Designing a minibinder against an Oscillospiraceae protein

The target is a nucleotide modification associated domain-containing protein from Oscillospiraceae, or possibly one domain of it.

Target sequence: MVWESKKHVVPRLDYFENQGVMTGSKEFPRVDHMIDEFRYKLETVGESIKGYVWHGPYCYNYCRDNGQIKAEAEFPLTKEGTDEIFHWLEEMYTVMERESRVGN

Starting binder sequence: GRLIIAEKRDAPRPRPNVVVIPGEPGASVRISAIPNPKLPVYVRFPRDGKLYELSIDSDLLKPGDTLTILEVLDDFVVYEVEQ

Structure prediction before any mutation:
Amino acid sequence: MVWESKKHVVPRLDYFENQGVMTGSKEFPRVDHMIDEFRYKLETVGESIKGYVWHGPYCYNYCRDNGQIKAEAEFPLTKEGTDEIFHWLEEMYTVMERESRVGN
Amino acid sequence: GRLIIAEKRDAPRPRPNVVVIPGEPGASVRISAIPNPKLPVYVRFPRDGKLYELSIDSDLLKPGDTLTILEVLDDFVVYEVEQ
């Protein structure tokens, strides 16, 4: 289990309905967050929520411009869509945490 | 409940883009500078004798903006940005 529950990671649907932008992060075990960490961005685009994940520590625009976004996905702007986002973030963290260990 | 994410290493050393705010609704701070704009703004707030740290992508902010805390939740802060 990566997070205890969705409420620690994904904001309520109404934040997305109001065009809120969420950025978040999670440290990899025993890794300095200024070297590497899990970072994600969620934003509403039209009737969808777009999600992006990448290896930190840098911000989305820098990483996008340098071809360093690990993955992106699109979800419905619904409560069920926010559940899908949570599971996707759990999956991506698991993959990317493993990648952080290979870099050692 | 409030989730506190505790780091597993020595306390983080200060780095560019640190902002300290009281961790309560209505608190605000003006972003005077973002020295390293490719790195997040690290928001630090004291609670219960401990200093917590969260990060906001600098892409979402610019110098001169006022950041106002609307809600403080377990792992993230809902904020409003005004020029």

All structures and outcomes here come from computational prediction, not from measurement.

1. In the starting binder, the first parent, Glu7 has no steady partner, while Lys38 lies against target Tyr58 and Tyr62 and shares a backbone hydrogen bond with Cys59. How do E7Q and K38D affect the favourability of binding? Prediction: It is about the same, so neither mutation is kept. The binder shifts, and Gln7 hydrogen-bonds to target Tyr40 and the backbone of His8, Thr23 and Ser25. Asp38 keeps the lysine's contacts. A gain at one position may be masking a cost at the other.

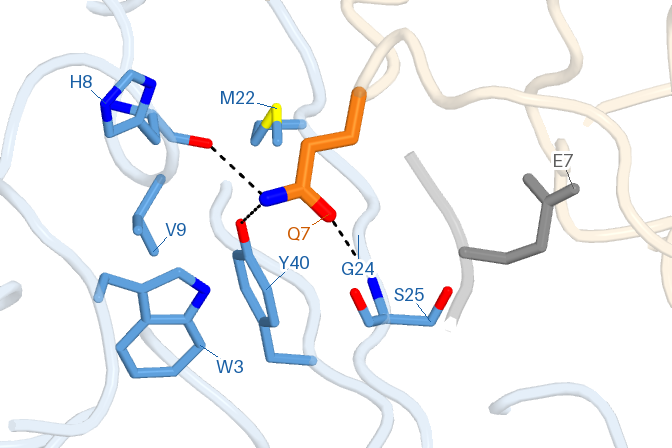
E7Q near target His8, Ser25 and Tyr40, with the old binder laid onto the new pose (old side chain gray, new one orange, target residues blue). Throughout, dashed lines are the polar contacts of just the one model drawn; the text counts only contacts that most of the models share.

2. Binder Pro12 makes no steady contact, and Pro40 rests against target Arg39 and Cys59. What would you expect from P12V with P40M? Prediction: Expect stronger binding; this design becomes the parent. Val12 finds no partner, and Met40 keeps the proline's neighbours. The pose shifts, pairing binder Leu3 with the backbone of target Val21 and bringing binder Ile5 against target Pro11. Removing prolines may let the binder settle better, though neither mutation can be credited alone.

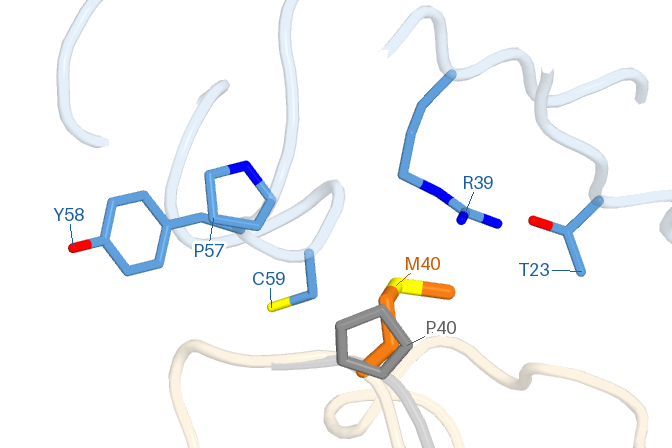
P40M with target Arg39, Tyr58 and Cys59.

3. Binder Ile5, on the first strand, touches target Pro11, Tyr15, Gly20 and Met22. Binder Phe76, in a loop, covers target Lys7 through Pro11, plus Met22. What impact do I5V and F76Y have on binding strength? Prediction: It decreases, and the parent stays. Val5 loses target Gly20, while Tyr76 trades much of its packing for hydrogen bonds to the target backbone at Lys7 and Val10. Close nonpolar contact may matter more here than added polar bonds.

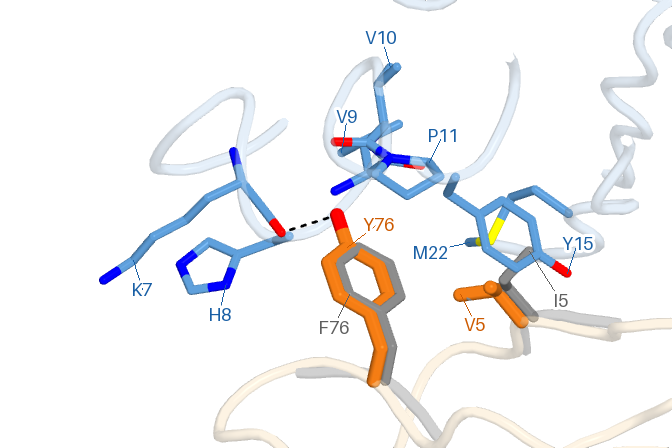
F76Y and I5V with target Lys7, Pro11, Tyr15 and Met22.

4. Binder Asp57 touches target Cys59 and Tyr60, hydrogen-bonding to the latter's backbone. Will D57E let the binder engage more strongly? Prediction: No, about as strongly, so aspartate stays. Glu57 makes the same contacts, which suggests that the site has room for a longer acid but gains nothing from it.

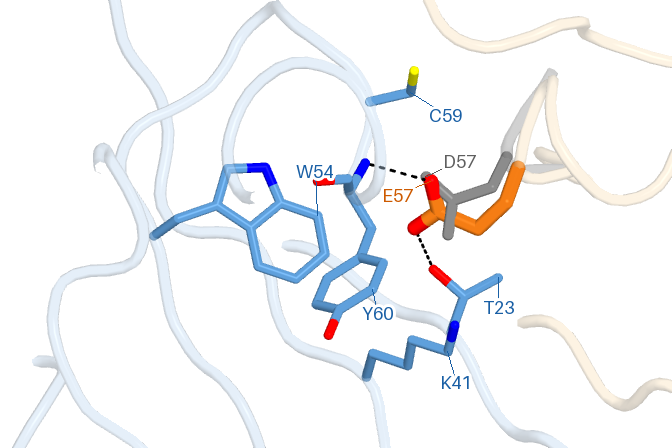
D57E with target Trp54, Cys59 and Tyr60.

5. Binder Asp75, in a loop, leans on target His8 and hydrogen-bonds to it. How does D75R affect the favourability of binding? Prediction: It goes down sharply, and the mutation is dropped. The binder can no longer be placed reliably, so its new contacts are unknown. A long, positive side chain is probably a poor substitute for a short hydrogen-bond acceptor beside this histidine.

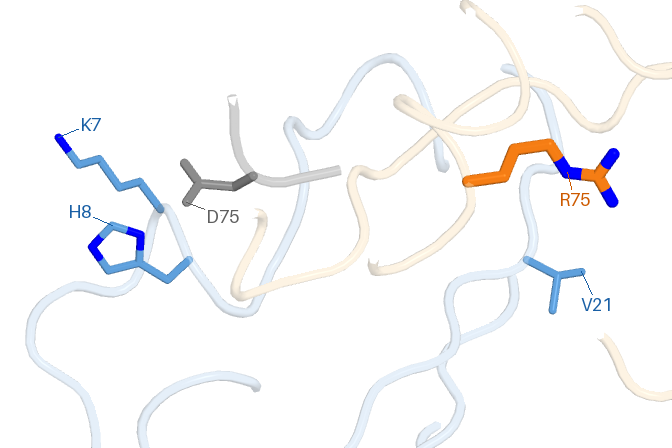
D75R laid onto the parent's pose, with target Lys7 and His8.

6. Binder Leu3 touches target Gly20 and pairs with the backbone of Val21, while binder Arg9 hydrogen-bonds to target Ser25. What would you expect from L3F with R9S? Prediction: Expect much weaker binding; the parent stays. No dependable bound arrangement emerges. The ring could crowd the strand pairing, or serine could be too short to replace arginine's bonds.

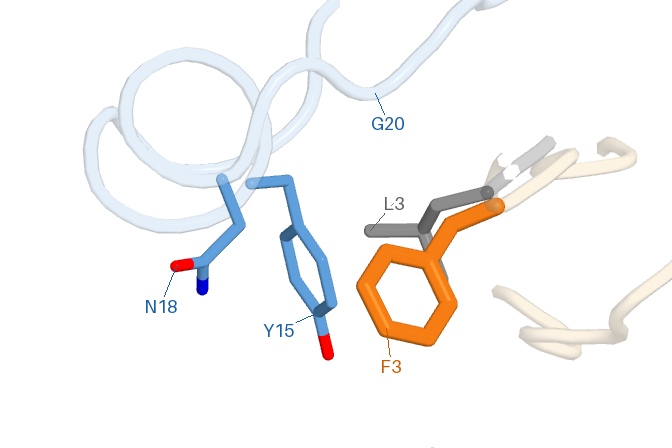
L3F with target Tyr15, Asn18 and Gly20.

7. Binder Arg9, in the loop after the first strand, bonds to both the side chain and backbone of target Ser25. What impact does R9L have on binding strength? Prediction: It decreases greatly, so arginine stays. Leu9 has no steady partner, and binder Ile5 loses target Pro11 and Tyr15. Leucine's side chain cannot donate hydrogen bonds, so this result, like design 6, suggests a need for both reach and polarity.

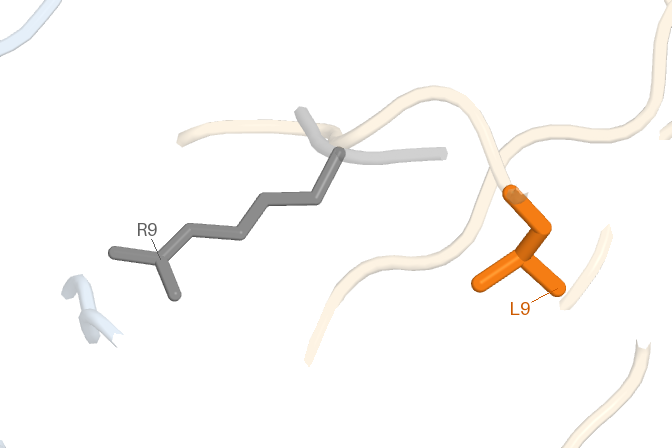
R9L with the old binder laid onto the new pose and no target residue near enough to draw.

8. Binder Glu7 now touches target Gly24 and bonds to the backbone of Ser25. Will E7Q alone let the binder engage more strongly? Prediction: Yes, more strongly, and this design becomes the parent. Gln7 keeps those contacts and adds hydrogen bonds to target Tyr40 and the backbone of His8 and Thr23. An uncharged amide both donates and accepts, which probably suits this backbone-lined site. In design 1, K38D or the different parent may have hidden the benefit.

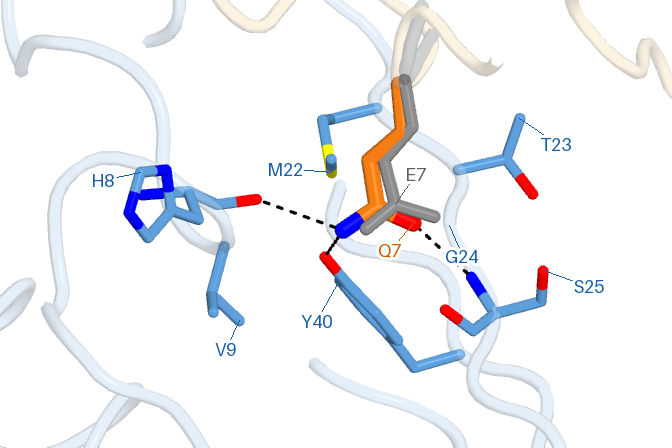
E7Q with target His8, Thr23, Ser25 and Tyr40.

9. Binder Ala6 only grazes target Thr23, while binder Arg13 forms a salt bridge with target Glu27 and lies against His33. How do A6L and R13Y affect the favourability of binding? Prediction: It goes down steeply, and both are discarded. Leu6 gains no real contact. Tyr13 keeps both target neighbours, but a hydrogen bond replaces the salt bridge. Losing the charge pair is a plausible cause, although leucine's bulk may contribute.

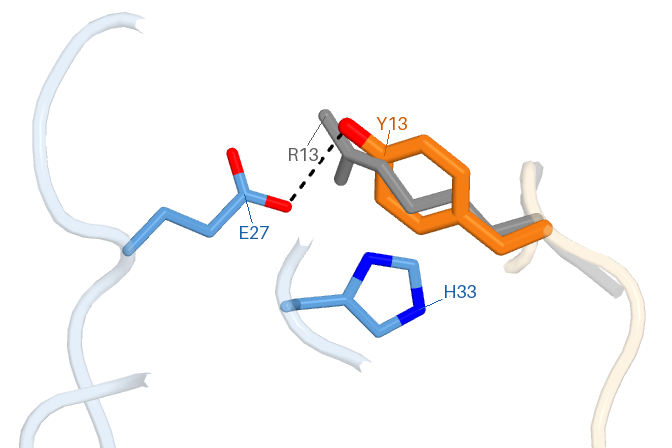
R13Y with target Glu27 and His33.

10. Binder Lys38 lies along target Tyr58 and Tyr62, and binder Phe76 covers the target patch around Pro11. What would you expect from K38E with F76Y? Prediction: Expect weaker binding; neither is kept. Glu38 retains the lysine's contacts. Tyr76 bonds to the target backbone at Lys7, Val9 and Val10 but stops packing against both valines. As in design 3, the hydroxyl may disturb a nonpolar fit, though the charge reversal could also matter.

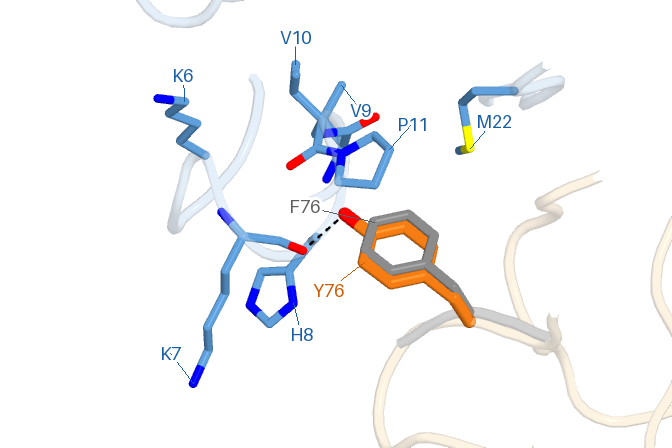
F76Y with target Lys7, Val9, Val10 and Pro11.

11. Binder Tyr42 merely brushes target Glu37 and Arg39, and binder Asp59 hydrogen-bonds to target Asn61. What impact do Y42F and D59T have on binding strength? Prediction: It is essentially unaffected, so the parent stays. Phe42 has no steady contact, while Thr59 bonds to the target backbone at Tyr60 and Asn61. The tyrosine hydroxyl seems dispensable, and another small polar residue can apparently serve at position 59.

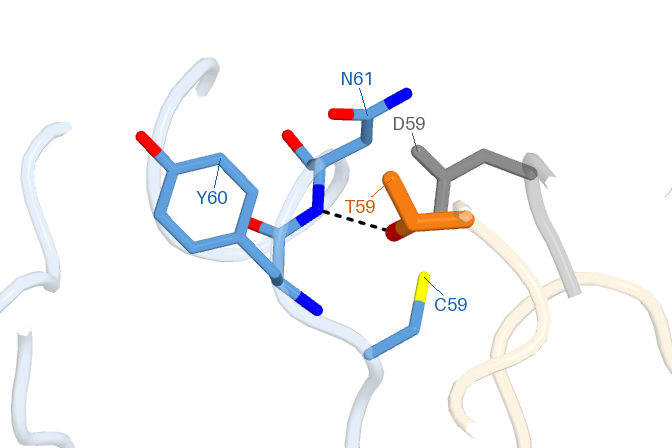
D59T with target Cys59, Tyr60 and Asn61.

12. Binder Leu39 touches target Met34, Pro57 and Tyr58, and binder Leu73, in another loop, rests on target Tyr15. Will L39M with L73I let the binder engage more strongly? Prediction: No, far less strongly, and both are dropped. Met39 loses target Met34, and Ile73 only skims target Arg12 and Tyr15. Branching nearer the backbone may loosen the fit at position 73, but the two effects are not separated.

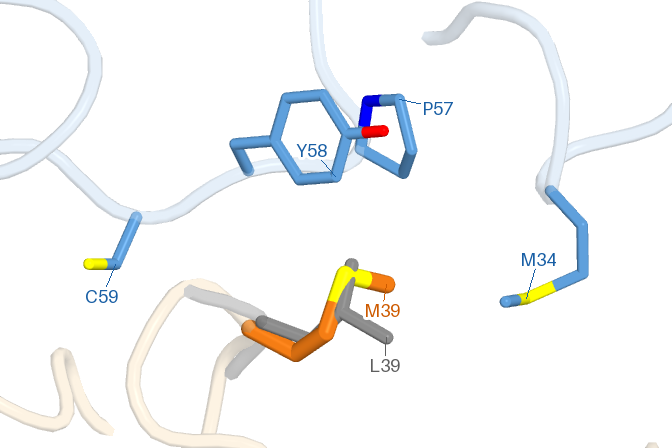
L39M with target Met34, Pro57 and Tyr58.

13. Binder Leu39 still touches target Met34, Pro57 and Tyr58, while binder Tyr79 has no steady target partner. How do L39I and Y79F affect the favourability of binding? Prediction: It goes up, and this design becomes the parent. Ile39 retains only target Tyr58, and Phe79 makes no steady contact, so the mutated residues' contacts do not explain the gain. It may be indirect: binder Asp57 now reaches target Thr23 and Trp54, and binder Arg9 regains a bond to target Ser25.

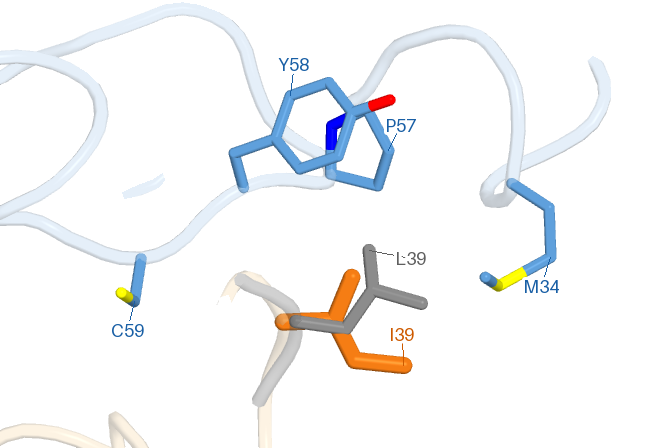
L39I with target Met34, Pro57 and Tyr58.

14. Binder Gln7 hydrogen-bonds to target His8, Ser25 and Tyr40, while binder Tyr42 just grazes target Met34 and Glu37. What would you expect from Q7W with Y42I? Prediction: Expect much weaker binding; the parent stays. Neither new residue holds a contact, and binder Arg9 loses its bond to the backbone of target Ser25. Tryptophan is probably too large for the glutamine's site, although Y42I may share the cost.

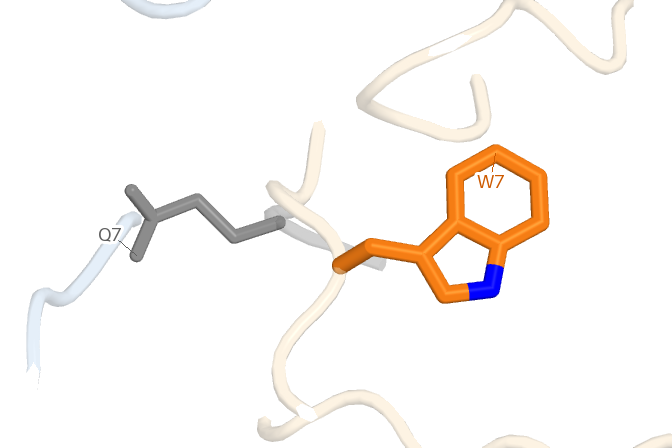
Q7W with the old binder laid onto the new pose and no target residue near enough to draw.

15. Binder Gln7 nestles against target Met22, Gly24 and Tyr40, and binder Ser55 hydrogen-bonds to target Arg39. What impact do Q7E and S55Y have on binding strength? Prediction: It decreases greatly, and neither is kept. Glu7 loses that packing and the bonds to target His8 and Tyr40. Tyr55 lies against target Ser25 and Arg39 but lacks the serine's bond. Undoing design 8 likely explains part of the loss, and the bulky ring may add to it.

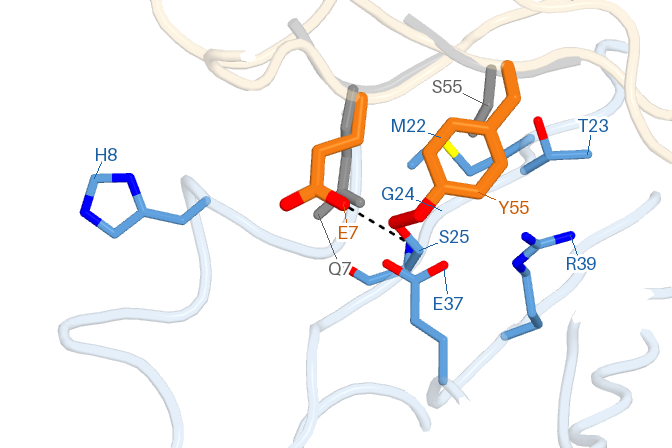
Q7E and S55Y with target His8, Thr23, Ser25 and Arg39.

16. Binder Gln7 bonds to target His8, Ser25 and Tyr40, and binder Met40 sits against target Arg39 and Cys59. Will Q7E with M40P let the binder engage more strongly? Prediction: No, less strongly, so the parent stays. Glu7 again loses target His8 and Tyr40, while Pro40 keeps the methionine's neighbours. The missing amide is the likelier cause, given design 8, and the proline's share is uncertain.

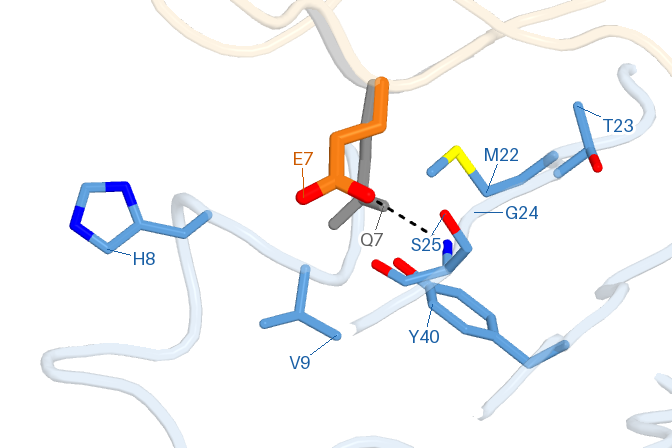
Q7E with target His8, Ser25 and Tyr40.

17. Binder Asp57 hydrogen-bonds to target Thr23 and Tyr60, and binder Phe76 spans target Lys7 through Pro11, plus Met22. How do D57E and F76Y affect the favourability of binding? Prediction: It goes down, and both are discarded. Glu57 gains a salt bridge with target Arg39, but Tyr76 touches only target Pro11 and Tyr15. Since D57E alone is neutral in an earlier parent, suspicion falls mainly on the tyrosine.

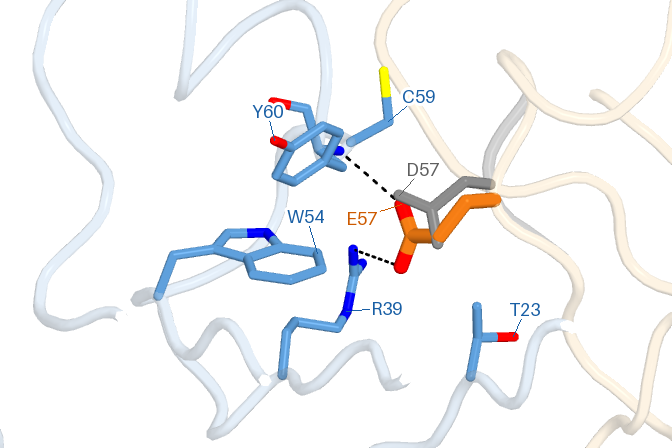
D57E with target Thr23, Arg39, Trp54 and Tyr60.

18. Binder Ile5 fits among target Pro11, Tyr15, Gly20 and Met22, its backbone paired with Val21 and Thr23. What would you expect from I5Y? Prediction: Expect much weaker binding; isoleucine stays. Tyr5 preserves the backbone pairing but loses target Pro11, and binder Glu71 no longer rests on target Tyr15. A large, flat ring probably fits this hollow less well than a branched aliphatic group.

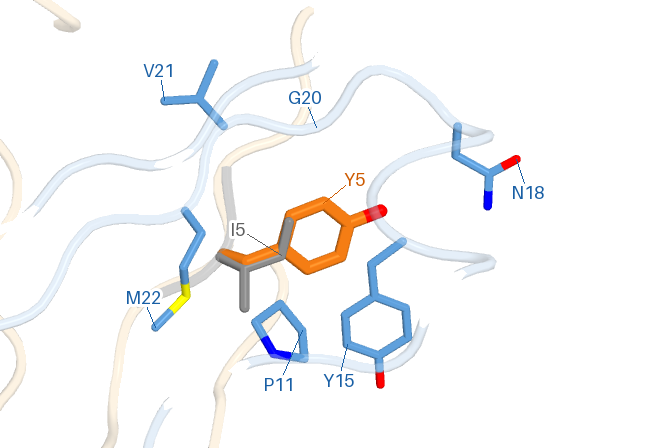
I5Y with target Pro11, Tyr15, Gly20 and Met22.

19. Binder Met40 touches target Arg39 and Cys59, and binder Ser55 bonds to the same arginine. What impact do M40F and S55T have on binding strength? Prediction: It decreases greatly, and neither is kept. Phe40 adds contacts with target Pro57 and Tyr58, Thr55 keeps the hydrogen bond, and binder Asp57 loses target Trp54. These contacts do not explain so large a drop, though crowding around target Arg39 is possible.

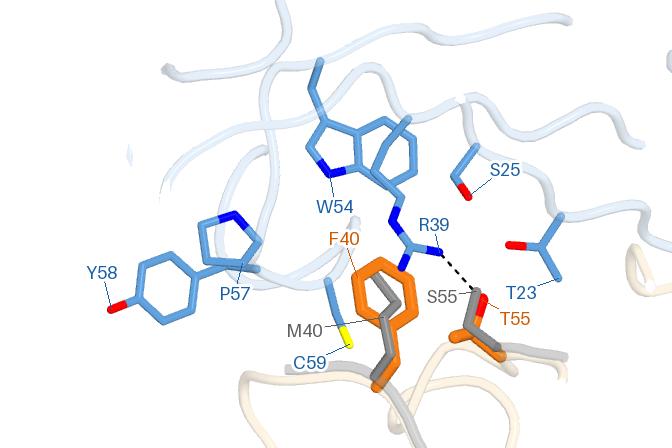
M40F and S55T with target Arg39, Trp54, Pro57 and Tyr58.

The best overall is design 13, which carries E7Q, P12V, L39I, P40M and Y79F and is predicted to bind far better than the starting binder.

Final binder sequence: GRLIIAQKRDAVRPRPNVVVIPGEPGASVRISAIPNPKIMVYVRFPRDGKLYELSIDSDLLKPGDTLTILEVLDDFVVFEVEQ

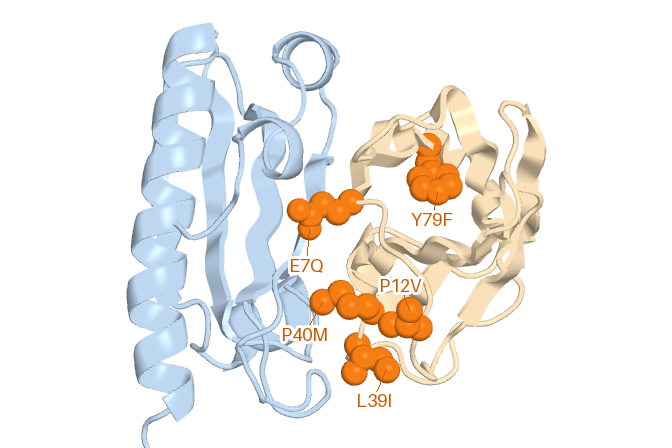
The final complex, with the target pale blue, the binder pale orange and the side chains that differ from the start as orange spheres.

The predictions favour a binder whose first strand pairs with the target backbone at Val21 and Thr23. Along and just beyond that strand, single mutations support isoleucine at 5 for the nonpolar hollow, glutamine at 7 for the target backbone and Tyr40, and arginine at 9 for target Ser25. They also support aspartate at 75 beside target His8.

Paired mutations give less certain support to binder Arg13 opposite target Glu27, binder Leu73 on target Tyr15, and binder Phe76 over target Lys7 through Pro11. Around target Arg39 and Tyr58 through Asn61, the favoured binder places nonpolar Ile39 and Met40 beside small polar or acidic residues at 55, 57 and 59, with some latitude at the last two.

The predictions disfavour tyrosine at binder position 5, an acid at 7, leucine at 9 and arginine at 75. Designs with a new aromatic ring at 3, 7, 13, 40 or 55, or a hydroxyl added at 76, also fare worse, though always alongside another mutation. Extra bulk and extra contacts do not by themselves improve predicted binding to this target.